Engineer: What surface of the target does this binder cover?

Analyst: The target is zebrafish NUDT18, an 8-oxo-dGDP phosphatase. The binder covers an exposed strand, the helix beside it and nearby loops. The structures and outcomes discussed here are computed predictions, plausible but unconfirmed by measurement.

Engineer: Here is the target: MDSQSSILEENLEKILRGEGLEFDSVAEQVDPVTLRKNVCYIVGAVIFNSKEEVLMVQEAKRECYGRWYLPAGRMEECESILEALQREVREEAGIDCQPITLLLVQEQGPRWVRFIFLAEETGGSLKTTAEADDESLQAHWWDRKSPLPLRAHDILSLIDAGLKYRRNPWFPVTQPVDFPCHVVCQRLFLTFISSRADADDRLWLLMSNNNTSHHPRLPIVVSFRTYISKAVSKLIEDCMPSSYISVHIRGILGVQHNGRIPGKTDGICFNTLVLLENTEEGAEIGSPPSLETDCYRWQEVTNQGLKAKIIERIKDGSVLPFQSL

And here is the starting minibinder, 81 residues long: SEKVRITITVEGSPEEIREFLKRVEEIAKRLGLWVIVFREGNRVEIEIRGDPEEVKKLAEEILRIARELGLKVEVEIEEGS

Computed backbone of the complex, before any changes:
Amino acid sequence: MDSQSSILEENLEKILRGEGLEFDSVAEQVDPVTLRKNVCYIVGAVIFNSKEEVLMVQEAKRECYGRWYLPAGRMEECESILEALQREVREEAGIDCQPITLLLVQEQGPRWVRFIFLAEETGGSLKTTAEADDESLQAHWWDRKSPLPLRAHDILSLIDAGLKYRRNPWFPVTQPVDFPCHVVCQRLFLTFISSRADADDRLWLLMSNNNTSHHPRLPIVVSFRTYISKAVSKLIEDCMPSSYISVHIRGILGVQHNGRIPGKTDGICFNTLVLLENTEEGAEIGSPPSLETDCYRWQEVTNQGLKAKIIERIKDGSVLPFQSL
Amino acid sequence: SEKVRITITVEGSPEEIREFLKRVEEIAKRLGLWVIVFREGNRVEIEIRGDPEEVKKLAEEILRIARELGLKVEVEIEEGS
């Protein structure tokens, strides 16, 4: 009991720091995803120079020929997310880069994910028109003010997020970590906060009752037909008979991916922070929603330091944004 | 009997959304229907599940409330079991 509680607390701390956990086997039988066959992962870079100009590439593709965009592209087989980022920036812009942090993860259901990074130039030289190829025509530092024919305007908010983060980071540095996963899934920090005006908050965390492990595990949910972030609705539907539940997907605590074995390790595990809330006005609820299953249980987080860290992340929104398009 | 799922998406000001959700919660509790609410700023997605007749009634009430409050609304219906 005490050693299991210590292991759980240690694992929760790792996830809060953006580290990973080995993806333990789950009893669920789910077919592996395969990169470029039934999932598409995109990487994109926001890179500034000392003048706060942003690295831009001129598109060579027929559909957007001559228009400008961030360095971005599809991940290829057998590479990590970070390797894909560095390769795309080098190929399109001629620049070597070091990733600093993820800024945003975007998704369009279970088959399309885009990773946007803040990164820094570490070498190389801007691609010139003499070096134009199928990847790009050239690269430039853009002052963000001069007219520039953009491929799409979605990048403006991404550039702004990069500036905001540089000036005042509002979540911990979060980079993908090297752990294999066969599906696109979320490991859930599914939380409930019991608040009273005259008492300290109590924090509850949903735990899996899997007997095949040495310690309690966080739930894992997989999306098949809907947004990845909304897959938690299936778990709630199956396990919680309450007639009304409010769900706040706060964001991502960490990202796990390996990619080394095509068709076997092409998945991604998002460690996701989710708050269940009672929306009843003026009332404070002492207990989390009832569970109609033996598969899960509510575990109160009684370690005061750990509880404070988790509640702070929830209330301040100090998490990597997870955006469904 | 077979259950259906309806997803209703609404968009409006924070005050309009607060009033909207208060009324939806009251109706859902009265009817005993399962409702999950996802909130993302000024946008709310409501998932409703239950018997087809009951879900239809709730969806109609939700759409009426949204219209009264001037909210933008999208509806998606999924057949399920």
């Amino acid at each position: 009991m005490d050693s299991q509680s210590s292991i759980l607390e240690e694992n929760l701390e790792k996830i809060l720091r953006g580290e990973g956990l080995e993806f333990d086997s789950v009893a669920e039988q789910v077919d592996p995803v395969t990169l470029r066959k039934n999932v598409c992962y995109i990487v994109g870079a926001v890179i500034f120079n000392s003048k706060e100009e942003v690295l831009m590439v001129q598109e060579a593709k027929r559909e957007c020929y001559g228009r400008w965009y961030l360095p971005a592209g599809r991940m290829e087989e057998c590479e990590s997310i970070l390797e894909a980022l560095q390769r795309e920036v080098r190929e399109e812009a001629g620049i070597d880069c070091q990733p600093i942090t993820l800024l945003l993860v975007q998704e369009q259901g279970p088959r399309w994910v885009r990773f946007i990074f803040l990164a820094e130039e570490t070498g190389g030289s801007l691609k010139t028109t003499a070096e134009a190829d199928d990847e790009s025509l050239q690269a430039h530092w853009w002052d963000r003010k001069s007219p520039l024919p953009l491929r799409a305007h979605d990048i403006l908010s991404l550039i702004d997020a990069g500036l905001k983060y540089r000036r005042n980071p509002w979540f911990p540095v979060t980079q993908p970590v090297d752990f294999p996963c066969h599906v696109v899934c979320q490991r859930l920090f599914l939380t409930f906060i019991s608040s009273r005006a005259d008492a300290d908050d109590r924090l509850w965390l949903l735990m899996s009752n899997n007997n095949t492990s040495h310690h309690p595990r966080l739930p894992i949910v997989v999306s098949f037909r809907t947004y990845i972030s909304k897959a938690v609705s299936k778990l709630i539907e199956d396990c919680m008979p309450s007639s009304y539940i409010s769900v706040h997907i706060r964001g991502i605590l960490g990202v796990q991916h390996n990619g080394r074995i095509p068709g076997k390790t092409d998945g991604i595990c998002f460690n996701t922070l989710v708050l269940l809330e009672n929306t009843e006005e003026g009332a404070e609820i002492g207990s989390p929603p009832s569970l109609e299953t033996d598969c899960y249980r509510w575990q109160e987080v009684t370690n005061q330091g750990l509880k404070a860290k988790i509640i702070e992340r929830i209330k301040d929104g100090s998490v990597l944004p997870f955006q469904s398009l | 009997s077979e259950k259906v799922r309806i997803t209703i998406t609404v968009e409006g000001s924070p005050e309009e959304i607060r009033e909207f959700l208060k009324r939806v919660e009251e109706i859902a509790k009265r009817l005993g229907l399962w409702v999950i609410v996802f909130r993302e700023g000024n946008r709310v997605e409501i998932e409703i599940r239950g018997d087809p007749e009951e879900v239809k009634k709730l969806a109609e009430e939700i759409l009426r409330i949204a219209r009264e409050l001037g909210l933008k609304v999208e509806v998606e219906i999924e057949e399920g079991s």

How do they meet?

Analyst: The binder's second strand pairs with the target's, through backbone hydrogen bonds from Val35, Val37 and Arg39 to target Ser243, Ile245 and Val247. Binder Trp34, Ile36 and Phe38 face the target helix. Throughout, residues numbered above 100 are the target's, and the rest are the binder's.

Engineer: What do valine 37 to isoleucine and arginine 49 to lysine do?

Analyst: Computed binding stays about level. Ile37 keeps valine's backbone bonds and its contact with target Tyr244, and also reaches Ser246. Lys49 preserves the salt bridge to target Glu237 but loses arginine's packing there. The starting design remains the running best.

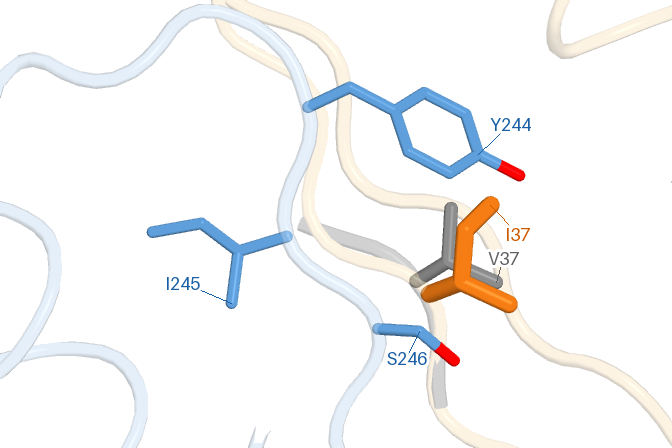
Valine 37 to isoleucine beside target Tyr244, Ile245 and Ser246, with the old side chain gray, the new one orange and target residues blue. In every panel, a dashed line is a polar contact in that particular model; the description keeps to bonds found in a majority of the models.

Engineer: And tryptophan 34 to phenylalanine, isoleucine 36 to leucine and phenylalanine 38 to tyrosine?

Analyst: This mutant is predicted to diminish binding sharply, and is dropped. Originally, Trp34 rests on target Glu237, Ile36 on Ser233 and Ile236, and Phe38 on a patch including Val232, Val247 and Ile249. The mutant cannot be placed reliably, so there are no new contacts to compare. A tyrosine hydroxyl may suit that greasy patch poorly, but any of the edits could be responsible.

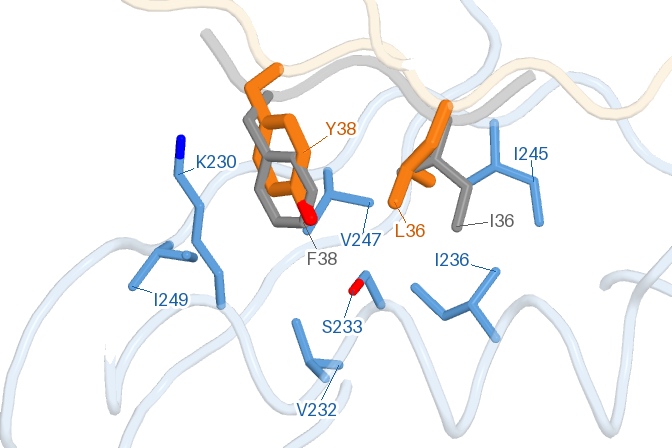
Phenylalanine 38 to tyrosine and isoleucine 36 to leucine, with target Val232, Ser233, Ile236, Val247 and Ile249.

Engineer: What about glutamate 40 to threonine with glutamate 45 to tyrosine?

Analyst: Computed binding goes down slightly, so neither edit is kept. Glu40 has no settled partner, whereas Thr40 hydrogen-bonds to the backbone of target Phe322. Position 45 trades a salt bridge with target Lys230 for packing against Tyr227, Lys230 and Ser324. Meanwhile, binder Phe38 loses contact with Lys230 and Ile249, which may offset those gains.

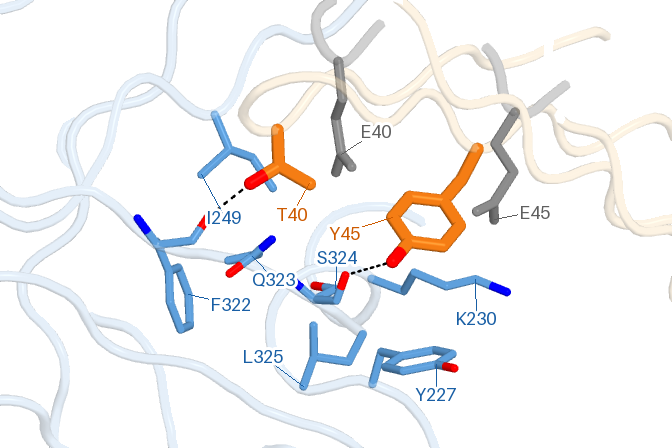
Glutamate 45 to tyrosine and glutamate 40 to threonine, with target Tyr227, Lys230, Phe322 and Ser324.

Engineer: How do threonine 7 to glutamate and glutamate 47 to valine fare?

Analyst: Predicted binding hardly moves, and the running best stands. Position 7 has no lasting target contact in either form, and Val47 gives up glutamate's hydrogen bond to target Ser233. Binder Arg5 picks up a bond to that serine, perhaps compensating, though it also sits near the like-charged target Lys234.

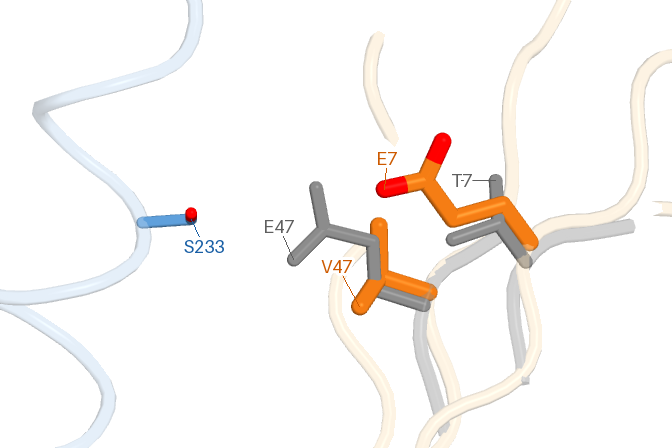
Glutamate 47 to valine and threonine 7 to glutamate, with target Ser233.

Engineer: What about isoleucine 36 to valine with phenylalanine 38 to isoleucine?

Analyst: Computed binding goes up, and this mutant becomes the running best. Val36 still meets target Ser233 and Ile236. Ile38 retains Ser233, Val247 and Ile249, giving up the ring's contacts with Lys230 and Val232. Binder Arg39 gains a backbone bond to target Ile249, extending the strand pairing. Smaller, beta-branched side chains suit a strand and may let the backbones settle together, though neither edit is tested alone.

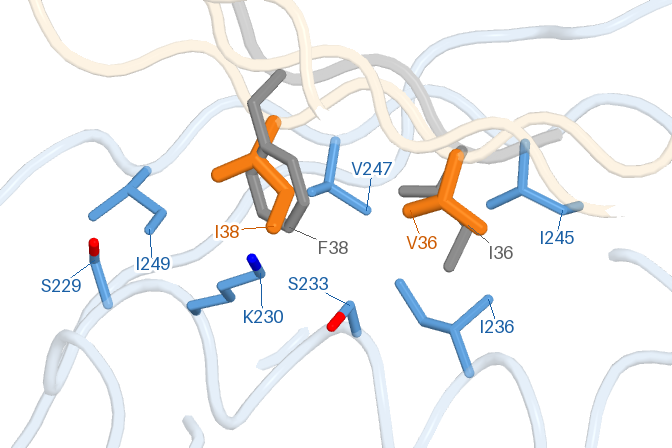
Phenylalanine 38 to isoleucine and isoleucine 36 to valine, with target Ser233, Ile236, Val247 and Ile249.

Engineer: And glutamate 74 to threonine with glutamate 76 to tyrosine?

Analyst: They leave computed binding essentially unchanged and are set aside. Both positions lie on the binder's fourth strand, and neither engages the target consistently, before or after.

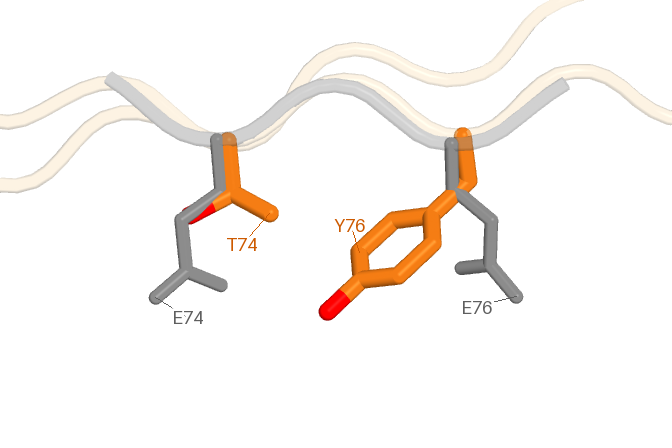
Glutamate 76 to tyrosine and glutamate 74 to threonine, with no target residue near enough to draw.

Engineer: What does glutamate 45 to tyrosine do alone?

Analyst: It is predicted to boost binding and joins the running best. Glu45, on the third strand, only leans against target Lys230 in this background. Tyrosine keeps that contact, adds packing against Tyr227 and hydrogen-bonds to Ser324, so its ring and hydroxyl both find partners. The earlier mutant containing this edit also has Thr40 and the original residues at 36 and 38, and either difference could explain its slight decline.

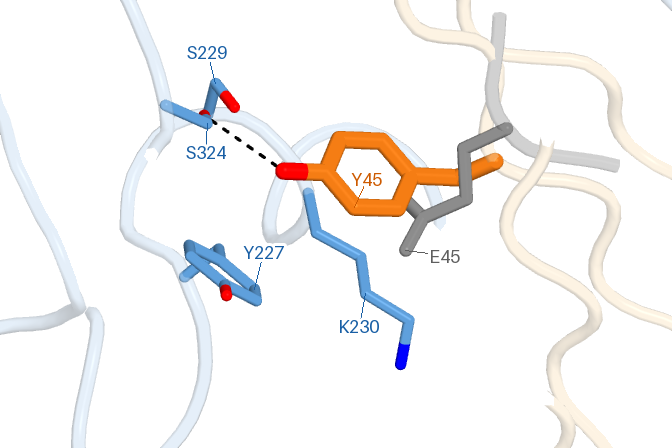
Glutamate 45 to tyrosine, with target Tyr227, Ser229, Lys230 and Ser324.

Engineer: What of glutamate 79 to valine, glycine 80 to lysine and serine 81 to glutamate?

Analyst: Computed binding holds steady, so the running best stays. These residues form the binder's tail, and neither the old set nor the new has a stable hold on the target.

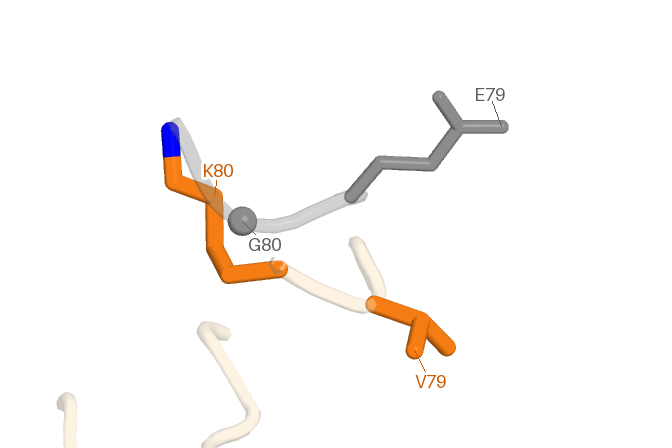
Glutamate 79 to valine and glycine 80 to lysine, with no target residue close enough to show.

Engineer: And glutamate 79 to valine with glycine 80 to glutamate and serine 81 to lysine?

Analyst: Again predicted binding is about the same, and nothing carries forward. With its charges swapped, the tail still finds no regular partner on the target.

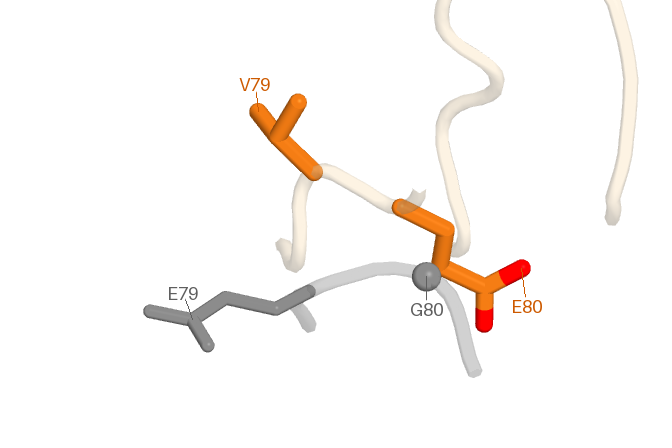
Glutamate 79 to valine and glycine 80 to glutamate, with the old binder laid onto the new pose and no target residue in drawing range.

Engineer: How about lysine 29 to arginine with glycine 80 to glutamate?

Analyst: There is no real shift in computed binding, and the edits are left behind. In the loop after the binder's first helix, Lys29 lies against target Tyr244, while Arg29 instead touches and hydrogen-bonds to Thr279. That looks like an even trade. Glu80 remains unengaged.

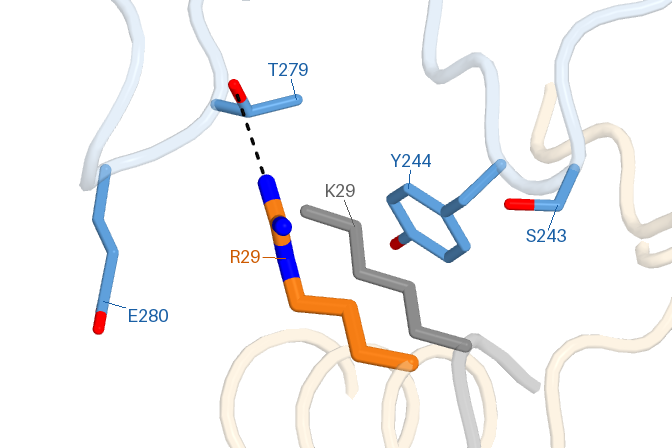
Lysine 29 to arginine, with target Ser243, Tyr244, Thr279 and Glu280.

Engineer: And threonine 9 to isoleucine with glycine 80 to glutamate?

Analyst: Computed binding is flat, leaving the running best in place. Neither original residue has a steady partner. Ile9, on the first strand, just grazes target Tyr227, while Glu80 comes near target Glu237, another negative charge. The effects could cancel, or both could be negligible.

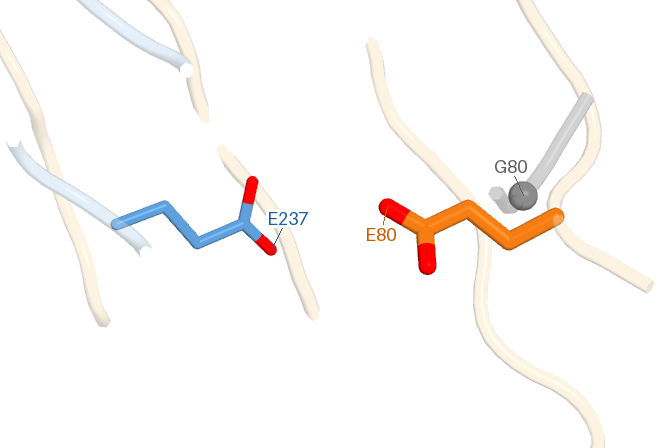
Glycine 80 to glutamate, with target Glu237.

Engineer: What happens with tyrosine 45 to tryptophan?

Analyst: Predicted binding is much the same, so tyrosine stays. Trp45 covers target Tyr227 and Lys230 as tyrosine does, and touches Ser324 without the hydrogen bond. This suggests that aromatic packing matters more here than the hydroxyl.

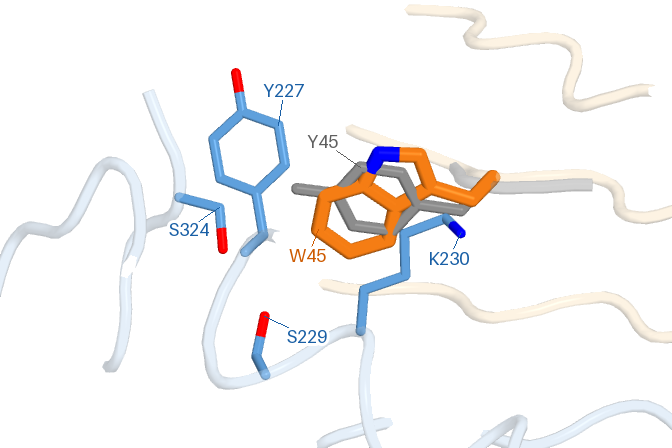
Tyrosine 45 to tryptophan, with target Tyr227, Ser229, Lys230 and Ser324.

Engineer: What about threonine 9 to isoleucine with arginine 30 to glycine?

Analyst: Together they are predicted to boost binding, and both enter the running best. Unlike threonine, Ile9 settles against target Tyr227, a nonpolar side chain on an aromatic ring. Binder Arg43 also gains packing there, and Trp34 reaches target Ile236. Position 30 has no persistent target contact either way, though glycine might relax its loop. Since the other Ile9 mutant shows no gain, the credit belongs to the pair.

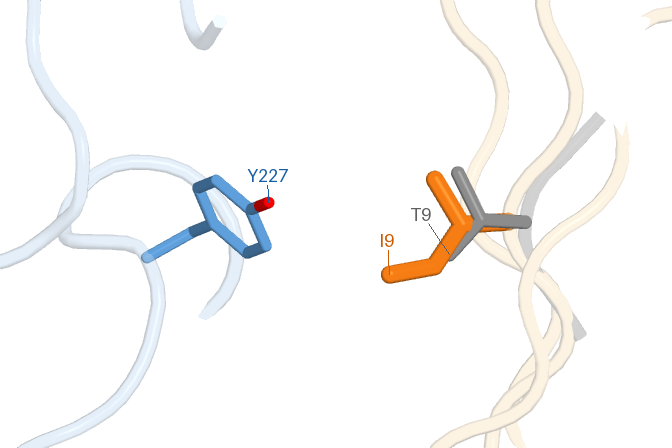
Threonine 9 to isoleucine, with target Tyr227.

Engineer: And arginine 43 to serine?

Analyst: Computed binding goes down, so arginine stays. From the third strand, Arg43 hydrogen-bonds to target Tyr227 and lies along Tyr227, Ser324 and Leu325. Serine keeps none of this, probably because it is too short. Binder Glu40 also loses its bond to the backbone of Ser324.

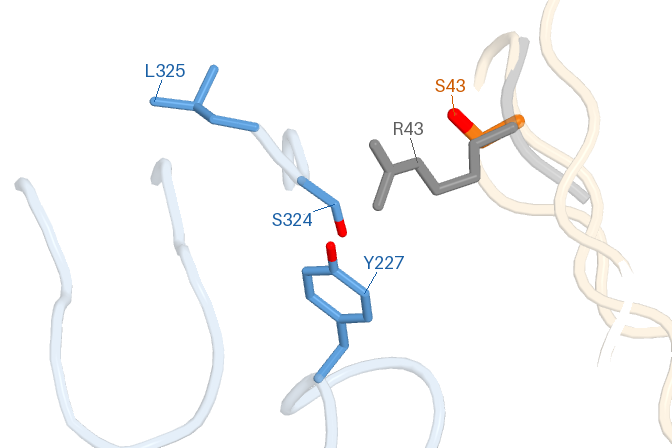
Arginine 43 to serine, with target Tyr227, Ser324 and Leu325.

Engineer: Which design comes out best overall?

Analyst: The one combining threonine 9 to isoleucine, arginine 30 to glycine, isoleucine 36 to valine, phenylalanine 38 to isoleucine and glutamate 45 to tyrosine. Its computed binding is far above the start's, and its interface is predicted with confidence. Its sequence is: SEKVRITIIVEGSPEEIREFLKRVEEIAKGLGLWVVVIREGNRVYIEIRGDPEEVKKLAEEILRIARELGLKVEVEIEEGS

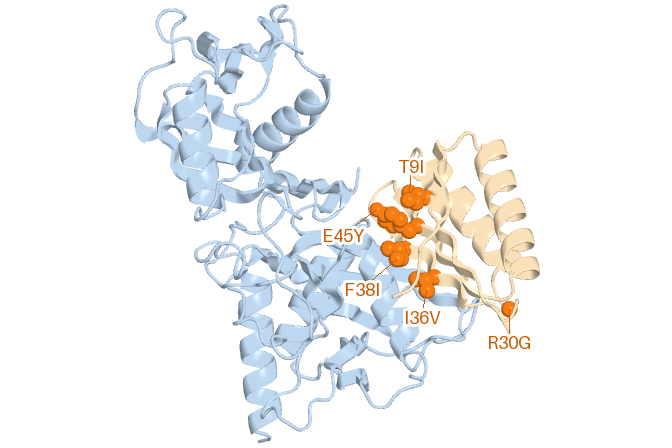
The whole final complex, with the target pale blue, the binder pale orange and side chains that differ from the start as orange spheres.

Engineer: So what does this target want from a binder?

Analyst: The predictions favor a strand whose backbone, at binder positions 35, 37 and 39, pairs with the target from Ser243 to Ile249. Between those positions, they favor compact, branched hydrophobic residues: valine at 36 against target Ile236, and isoleucine at 38 against Val247 and Ile249.

They also favor covering the patch around target Tyr227, Lys230 and Ser324, with an aromatic residue at 45 and a long arginine at 43. Isoleucine at 9 adds to that cover, though its predicted benefit appears only alongside glycine at 30. Elsewhere, the best design keeps Trp34 over target Ile236 and Glu237, and a positive charge at 49 opposite Glu237.

They argue against shortening Arg43 to serine, and strongly against combining Phe34, Leu36 and Tyr38. Edits to the tail and at 74 and 76 make little predicted difference, so the paired strand and the residues around target Tyr227 deserve the attention.